Researcher: The target is an LHH domain-containing protein from Bacillota, possibly just one domain of it: MPSKGNGGSGVKGAGKDVNTGSNSSKLVGREVNLDWLGDNYKAVELEGSVKVGGKEIDVSRRVYQRTDIQWDYKSMHSKAKGLSNRELAAKGRPPFVADKNGVETQIELHHLLQKEPGDMVEIFATTHDEYKKILHGLIKDGDSFRNSDTLDKQYNNLRKKYWKWRFNNLD

The starting nanobody, numbered sequentially rather than by an antibody scheme, is: QVQLVESGGGLVQAGGSLRLSCAASGIIFLITTMAWYRQDPGKQRALVARITFSGSTEYDDSVKGRFTISRDNAKNTVHLQMNSLKPEDTAVYYCNAKLFISPRDYWGQGTQVTVSS

Backbone model:
């Protein structure tokens, strides 16, 4: 059985779960070993909550994370404002990647099945465009979670909290 | 462990039909693109039909209107309904799975389809 789970936060994670004292529930992650994942992904079981309209909403889910994000990279893209990927994550913003042609885009935290709540994947721009075409049709027009004010806010709050958590849990 | 198990191949007379099936396990089927490829002796595998997890389909021109790919997400299976078979459809047919978060395709062991004239 091939294993990629050896660096899991749970094994080293007594200090990584310093989740008390800042938000009512900090995100915590546990790496899950899946033998079919390639070297460029790892799976993390994310646990935690976000606030929407004063309510705590459980946002626990599996996230498939890239293992090859360059955290010290400074994008020339105007949206990066001269910040490194590490500095962007600290502010709750996604990191940048350059494709094979040197075109820079931000990494996206995308729903696997376009459904909130639901498992997610860190996806690079070229992969995202390809798989956007594949993902089309999973949700009928009008059924998108982005049409629900509550679910849209839930997702947006999770995304910002996620990248800040990712900053504290860099590869 | 990822496994793809094909079934439904065999010998059939021209004009007949076969239904190929592929059962997938050990993978996230709901986000997997499934396909059927064929291989002729001495040649590379060629796409016959593809179905994305969202149900979008693509067919080789030679099989359009005769073959239909479908998927059953509850049973983690993909099917190829092969109608109006011709002798030139004779080949080994392979089930293929591609998941965008995996660096490689997964393949079944293949099933022989033989169409007699």
């Amino acid at each position: 059985m091939p294993s990629k789970g050896n660096g899991g936060s749970g094994v080293k994670g007594a200090g990584k779960d310093v989740n008390t004292g800042s938000n009512s529930s900090k995100l915590v992650g546990r790496e899950v070993n899946l033998d079919w994942l390639g070297d460029n992904y790892k799976a993390v079981e994310l646990e935690g909550s976000v606030k929407v309209g004063g309510k705590e909403i459980d946002v626990s889910r599996r996230v498939y994370q890239r293992t090859d994000i360059q955290w010290d990279y400074k994008s020339m893209h105007s949206k990066a404002k001269g910040l490194s990927n590490r500095e962007l994550a600290a502010k709750g913003r996604p990191p940048f990647v350059a494709d094979k042609n040197g075109v820079e885009t931000q990494i996206e935290l995308h729903h696997l099945l376009q459904k909130e709540p639901g498992d997610m994947v860190e996806i690079f721009a070229t992969t995202h465009d390809e798989y956007k075409k594949i993902l089309h049709g999973l949700i009928k027009d009008g059924d998108s979670f982005r049409n629900s004010d509550t679910l849209d806010k839930q997702y947006n709050n999770l995304r910002k909290k996620y990248w800040k958590w990712r900053f504290n849990n860099l590869d | 462990q990822v496994q793809l198990v094909e079934s439904g191949g065999g010998l059939v007379q021209a004009g007949g039909s076969l239904r190929l099936s592929c059962a997938a396990s050990g993978i996230i089927f709901l986000i997997t693109t499934m396909a059927w490829y064929r291989q002729d002796p001495g040649k590379q595998r060629a796409l016959v039909a593809r179905i994305t997890f969202s149900g979008s389909t693509e067919y080789d021109d030679s099989v359009k209107g005769r073959f239909t790919i479908s998927r059953d997400n509850a049973k983690n299976t993909v099917h190829l309904q092969m109608n109006s078979l011709k002798p030139e459809d004779t080949a080994v047919y392979y089930c293929n799975a591609k998941l965008f978060i995996s660096p490689r395709d997964y393949w079944g062991q293949g099933t022989q389809v033989t169409v007699s004239s």

All structures and outcomes here are computed predictions, not measurements.

For the first step, estimate whether F100W with I101F, both in CDR3, improves, impairs or maintains binding.

Modeller: It is predicted to improve binding, and becomes the running best. The start has no reliable placement on the target. Now W100 lies against target L112, V121, I123, Y131 and L135 and hydrogen-bonds to the L112 backbone, while F101 meets target L37, Y41, Y64, L112 and V121. Larger rings plausibly fill this hydrophobic surface better, though neither change can be credited alone.

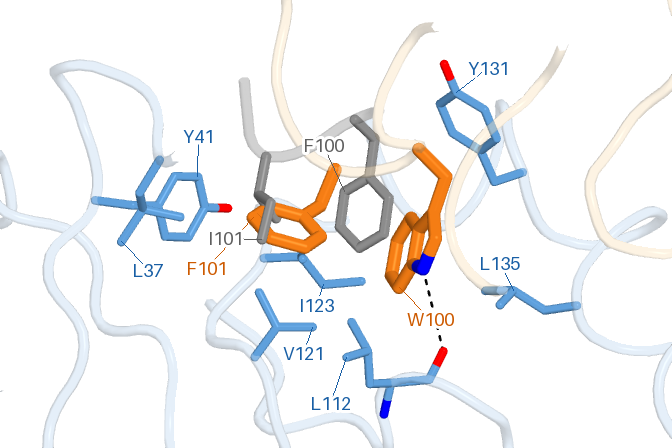
I101F and F100W near target L37, Y41, L112 and Y131, with old side chains gray, new ones orange and target residues blue. Each close-up shows one of several predicted models, with close polar atoms joined by dashes; a bond that most other predictions lack is treated as absent in the text.

Researcher: Do I31D in CDR1 and F53I in CDR2 confer improved recognition?

Modeller: No, predicted recognition worsens greatly, and no dependable pose remains. In the running best, I31 touches target L112 and L113, and F53 covers target I134, L135 and L138. Aspartate puts a charge beside leucines, which may be costly, while isoleucine may have the wrong shape to replace the ring.

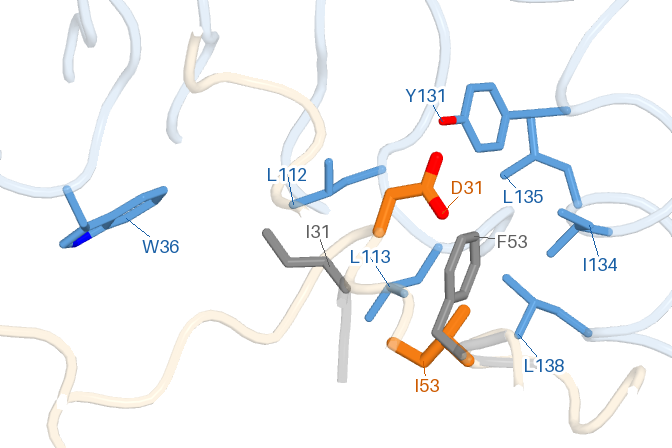
F53I and I31D overlaid on the earlier pose, near target L112, L113, I134 and L138.

Researcher: Would a variant with F101Y and Y106I, both in CDR3, outcompete the running best?

Modeller: No, it is expected to lose badly, with no clear docking position. Tyrosine adds a hydroxyl where F101 nestles among target L37, Y41, Y64, L112 and V121, perhaps without a partner to satisfy it. Isoleucine removes the Y106 side chain, which rests on target W36 at a position that also hydrogen-bonds to its backbone.

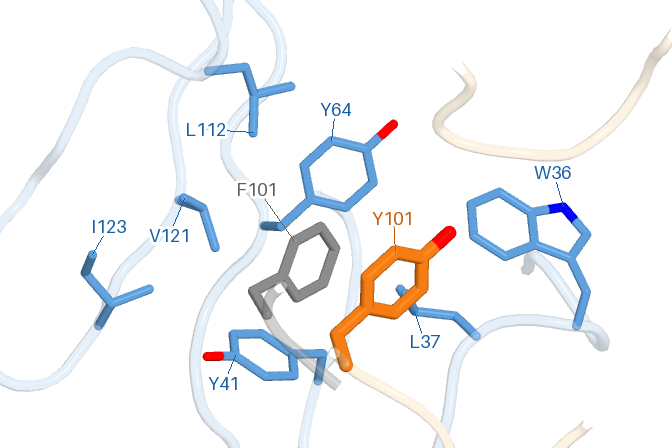
F101Y among target L37, Y41, Y64, L112 and V121.

Researcher: Would S54V in CDR2, together with F101V, hurt how this binder sticks?

Modeller: Yes, it's predicted to hurt severely, leaving the placement uncertain. S54 touches target I134, and valine swaps its hydroxyl for nonpolar bulk. At binder position 101, valine is probably too short to span the cluster that phenylalanine reaches, from target L37 to V121.

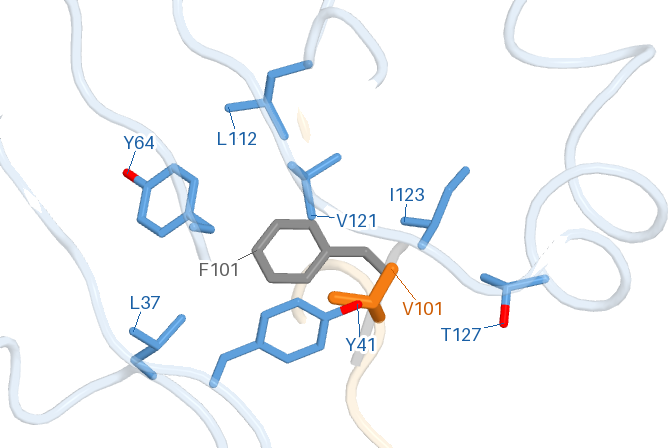
F101V overlaid on the earlier pose, near target L37, Y41, Y64 and V121.

Researcher: Do I31R and the CDR3 change R104T make the association less stable?

Modeller: Yes, the modelled association becomes far less stable and has no trustworthy pose. Arginine brings a long, charged chain to where I31 meets target L112 and L113, a likely mismatch. Threonine probably cannot reach the target D35 backbone, to which R104 hydrogen-bonds, but the cost of that is unclear.

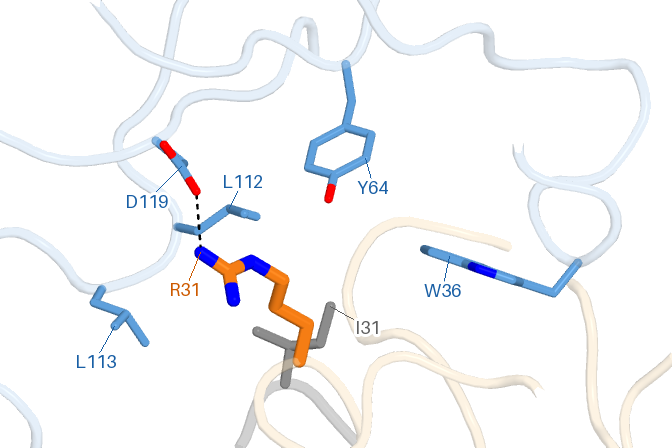
I31R near target W36, L112, L113 and D119.

Researcher: Estimate the effect on binding of S54I with L99K in CDR3.

Modeller: They likely impair it heavily, and the prediction settles on no pose. L99 leans on target W36, and lysine replaces that compact hydrophobic partner with a flexible, charged one. Isoleucine might seem suited to target I134, the neighbour of S54, but could crowd the loop.

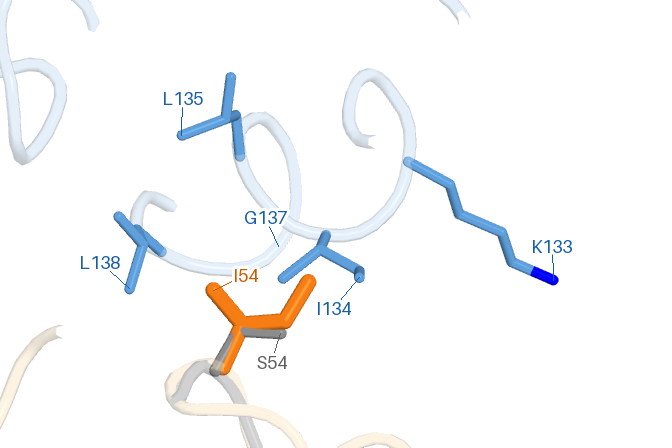
S54I overlaid on the earlier pose, near target I134, L135, G137 and L138.

Researcher: Do F53R and Y106D improve recognition of the target?

Modeller: No, computed recognition is much poorer, without a credible arrangement. Both trade a ring for a charge: F53 against target I134, L135 and L138, and Y106 against target W36. Shielding charged groups from water on such nonpolar surfaces is usually unfavorable.

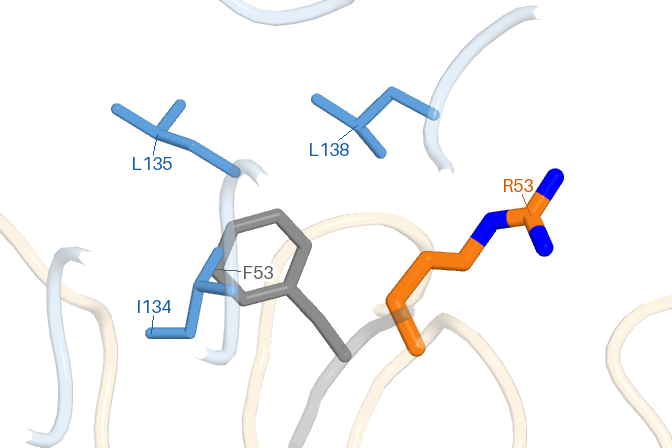
F53R beside target I134, L135 and L138.

Researcher: Would F53L with S102N in CDR3 outcompete the running best?

Modeller: Yes, it is predicted to win by a wide margin, and becomes the running best. L53 only grazes target L113, I134, L135 and L138, where phenylalanine sat more firmly. S102 brushed target G38, whereas N102 lightly skims target L37, G38, D39 and Y41.

Those faint contacts hardly explain the gain, but others appear. Binder S54 leaves target I134 and hydrogen-bonds to the H136 backbone, binder I31 reaches target W36, and the backbone of framework Q1 bonds to target D35. Perhaps the pair lets the whole nanobody seat better.

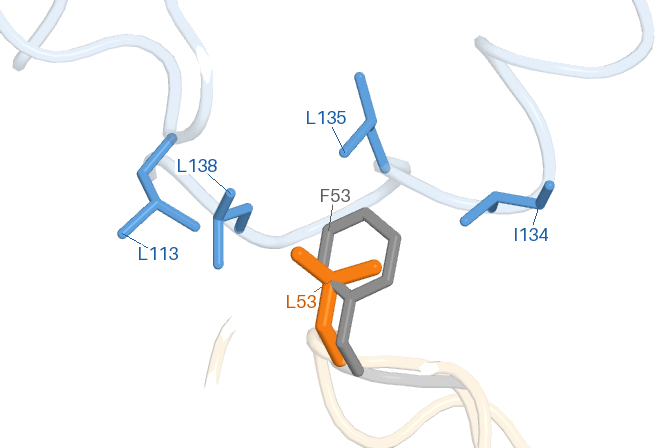
F53L beside target L113, I134, L135 and L138.

Researcher: Would S54Q with W100F hurt how it sticks?

Modeller: Yes, it's predicted to hurt a great deal. Q54 keeps the bond to the target H136 backbone and adds one to that of I134, but shifts from G137 and L138 to I134 and L135. F100 retains target L112, Y131, I134 and L135, yet loses H110, V121, I123 and the bond to the L112 backbone. Binder I31 also leaves target W36. Tryptophan's reach and ring NH probably matter more than an extra bond in CDR2, though the changes are not separated.

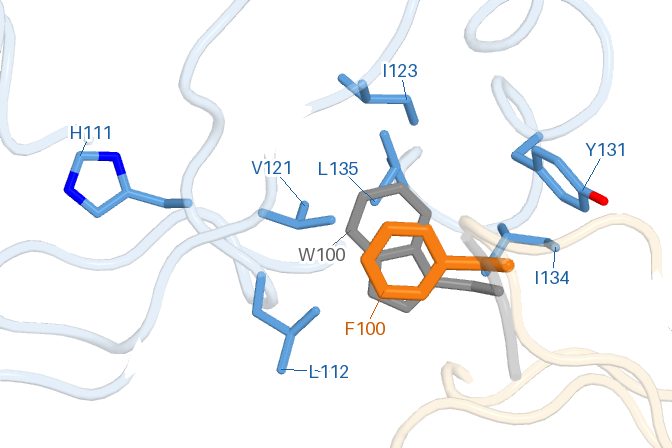
W100F among target L112, V121, I123, Y131 and L135.

Researcher: Do E58D in CDR2 and L99W make the association less stable?

Modeller: Yes, it is expected to be far less stable, and its geometry becomes unreliable. E58 has no consistent target contact, so the contacts say little about shortening it. L99 touches target W36, and tryptophan may be too bulky there, right beside binder W100 and F101.

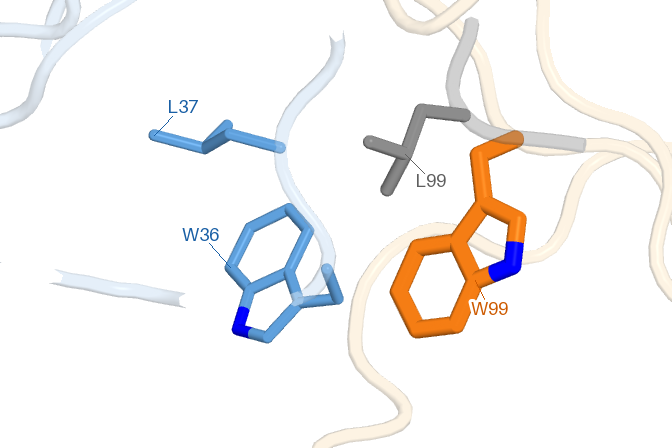
L99W near target W36 and L37.

Researcher: Estimate whether F101L with Y106V improves, impairs or maintains binding.

Modeller: It likely impairs binding sharply, leaving no convincing pose. Both stay hydrophobic but give up a ring. Leucine offers less flat surface than F101 to target Y41, Y64 and their neighbours, and valine cannot reproduce the side-chain hydrogen bonding or broad face that Y106 offers target W36.

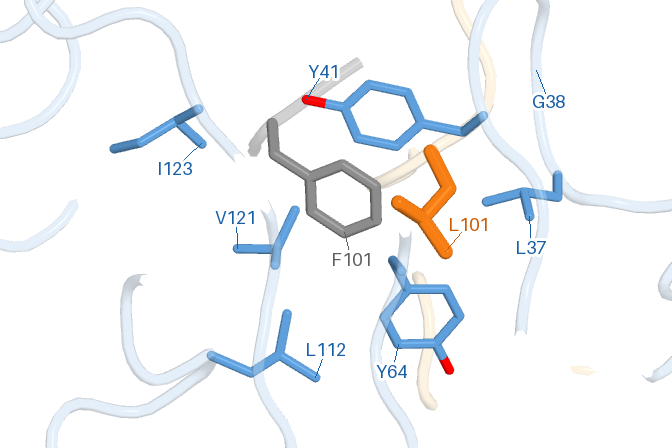
F101L overlaid on the earlier pose, near target L37, Y41, Y64 and V121.

Researcher: Do S54L and Y106I confer improved recognition?

Modeller: No, predicted recognition falls steeply, and the nanobody shifts position. L54 merely brushes target I134, giving up the H136 backbone bond and contact with G137 and L138. I106 still touches target W36 but without the hydrogen bond. Binder Q1, I31 and T52 lose their holds on target D35, W36 and I134, respectively. New contacts from binder N102 and P103 to target G38 apparently do not compensate.

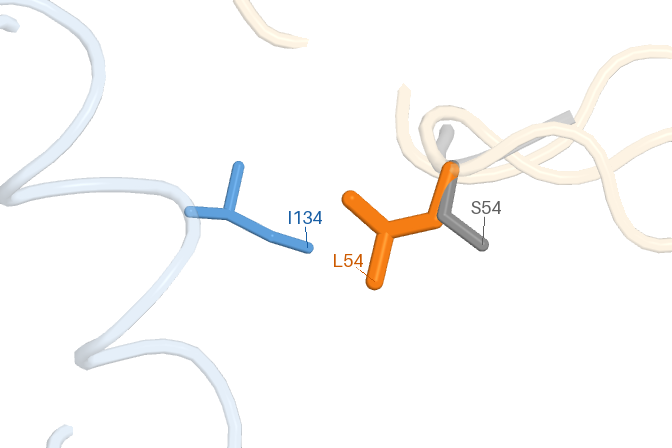
S54L near target I134, with the old binder overlaid on the new pose.

Researcher: Would F101L with N102L outcompete the running best?

Modeller: No, it is predicted to fall far behind, with no firm placement. The F101 ring again leaves its hydrophobic cluster. Leucine also replaces the polar N102 beside the target stretch from L37 to D39, where backbone groups and an aspartate would plausibly prefer a hydrogen-bonding neighbour.

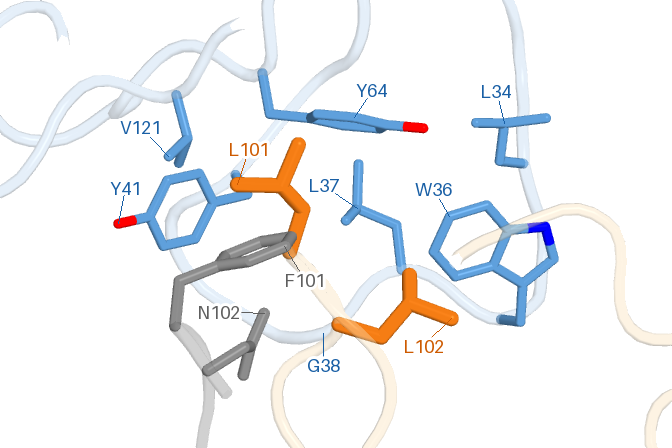
F101L and N102L overlaid on the earlier pose, near target L37, G38, Y41 and Y64.

Researcher: Would G26Y in CDR1, with L53F, hurt how the binder sticks?

Modeller: Yes, it's predicted to hurt. G26 only skimmed target W36, whereas Y26 bonds to it through its own backbone, and F53 regains fuller contact with target I134, L135 and L138. However, the links from binder Q1 to target D35, I31 to W36 and S54 to H136 vanish. These arrived along with L53, which suggests leucine permits better overall seating, although Y26 could also be responsible.

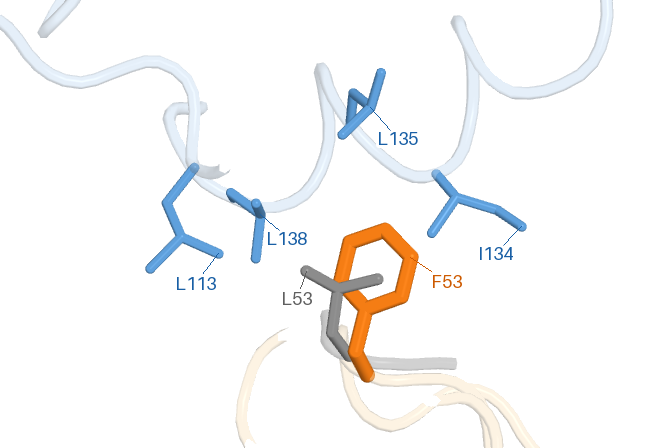
L53F beside target L113, I134, L135 and L138.

Researcher: Do I28D in CDR1 and R104Q make the association less stable?

Modeller: No, the modelled association becomes more stable, and this is the new running best. D28 touches target W36 as I28 did. R104 was by now bonded to the target L37 backbone and resting on G38, while Q104 just grazes G38 and D39. Meanwhile binder N102 gains a hydrogen bond to the target D39 backbone. The shorter glutamine may let that loop settle, but the contacts don't show what aspartate contributes.

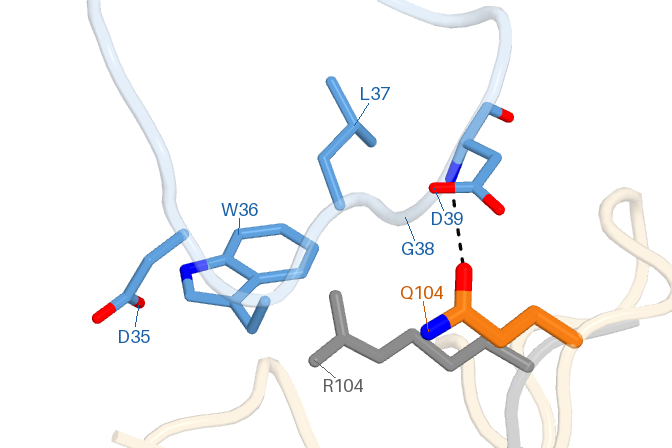
R104Q beside the target loop from D35 to D39.

Researcher: Estimate the effect of I31K with F101I.

Modeller: They likely impair binding greatly, and no reliable pose survives. Lysine puts a charge where I31 bridges target W36, L112 and L113. Isoleucine removes the ring from F101, which contacts target L37, Y41, Y64, L112 and V121 and bonds through its backbone to Y131. Either could undermine the central hydrophobic contact.

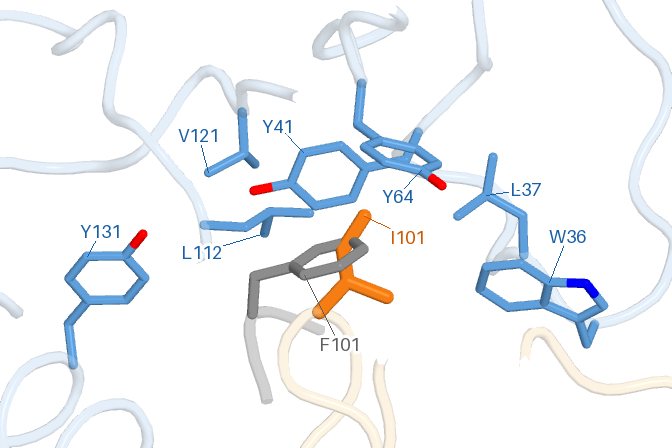
F101I among target L37, Y41, Y64, L112 and Y131.

Researcher: Which design is best overall?

Modeller: The one carrying I28D, F53L, F100W, I101F, S102N and R104Q. It is predicted to bind far better than the start, with a confidently modelled interface: QVQLVESGGGLVQAGGSLRLSCAASGIDFLITTMAWYRQDPGKQRALVARITLSGSTEYDDSVKGRFTISRDNAKNTVHLQMNSLKPEDTAVYYCNAKLWFNPQDYWGQGTQVTVSS

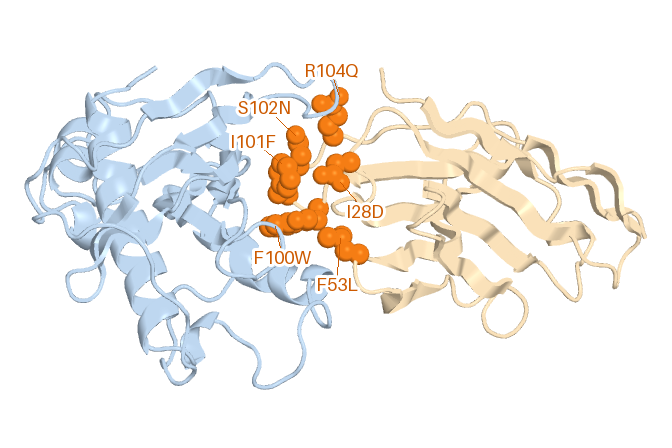
The whole final complex, with the target pale blue, the binder pale orange and side chains differing from the start as orange spheres.

Researcher: What does this target want from a binder?

Modeller: The predictions favor an aromatic core in CDR3. W100 covers target H110, L112, V121, I123, Y131 and L135 and bonds to the L112 backbone, while F101 fills the neighbouring surface around L37, Y41 and Y64. Target W36 is another hub, surrounded by binder V2, I27, D28, I31, L99 and Y106. There the predictions favor moderate hydrophobic side chains at 31 and 99 and a hydrogen-bonding tyrosine at 106.

At the edges, they favor leucine at binder position 53 against target L138, a small serine at 54 for the H136 backbone, and asparagine at 102 for the L37 and D39 backbones, accompanied by D28 and Q104.

They argue against charges at binder positions 31, 53, 99 and 106, extra bulk at 54 or 99, and replacing W100, F101 or Y106. Since every step pairs changes, these preferences remain inferences, best supported at 31, 54, 101 and 106, where several different replacements all appear in poorer designs.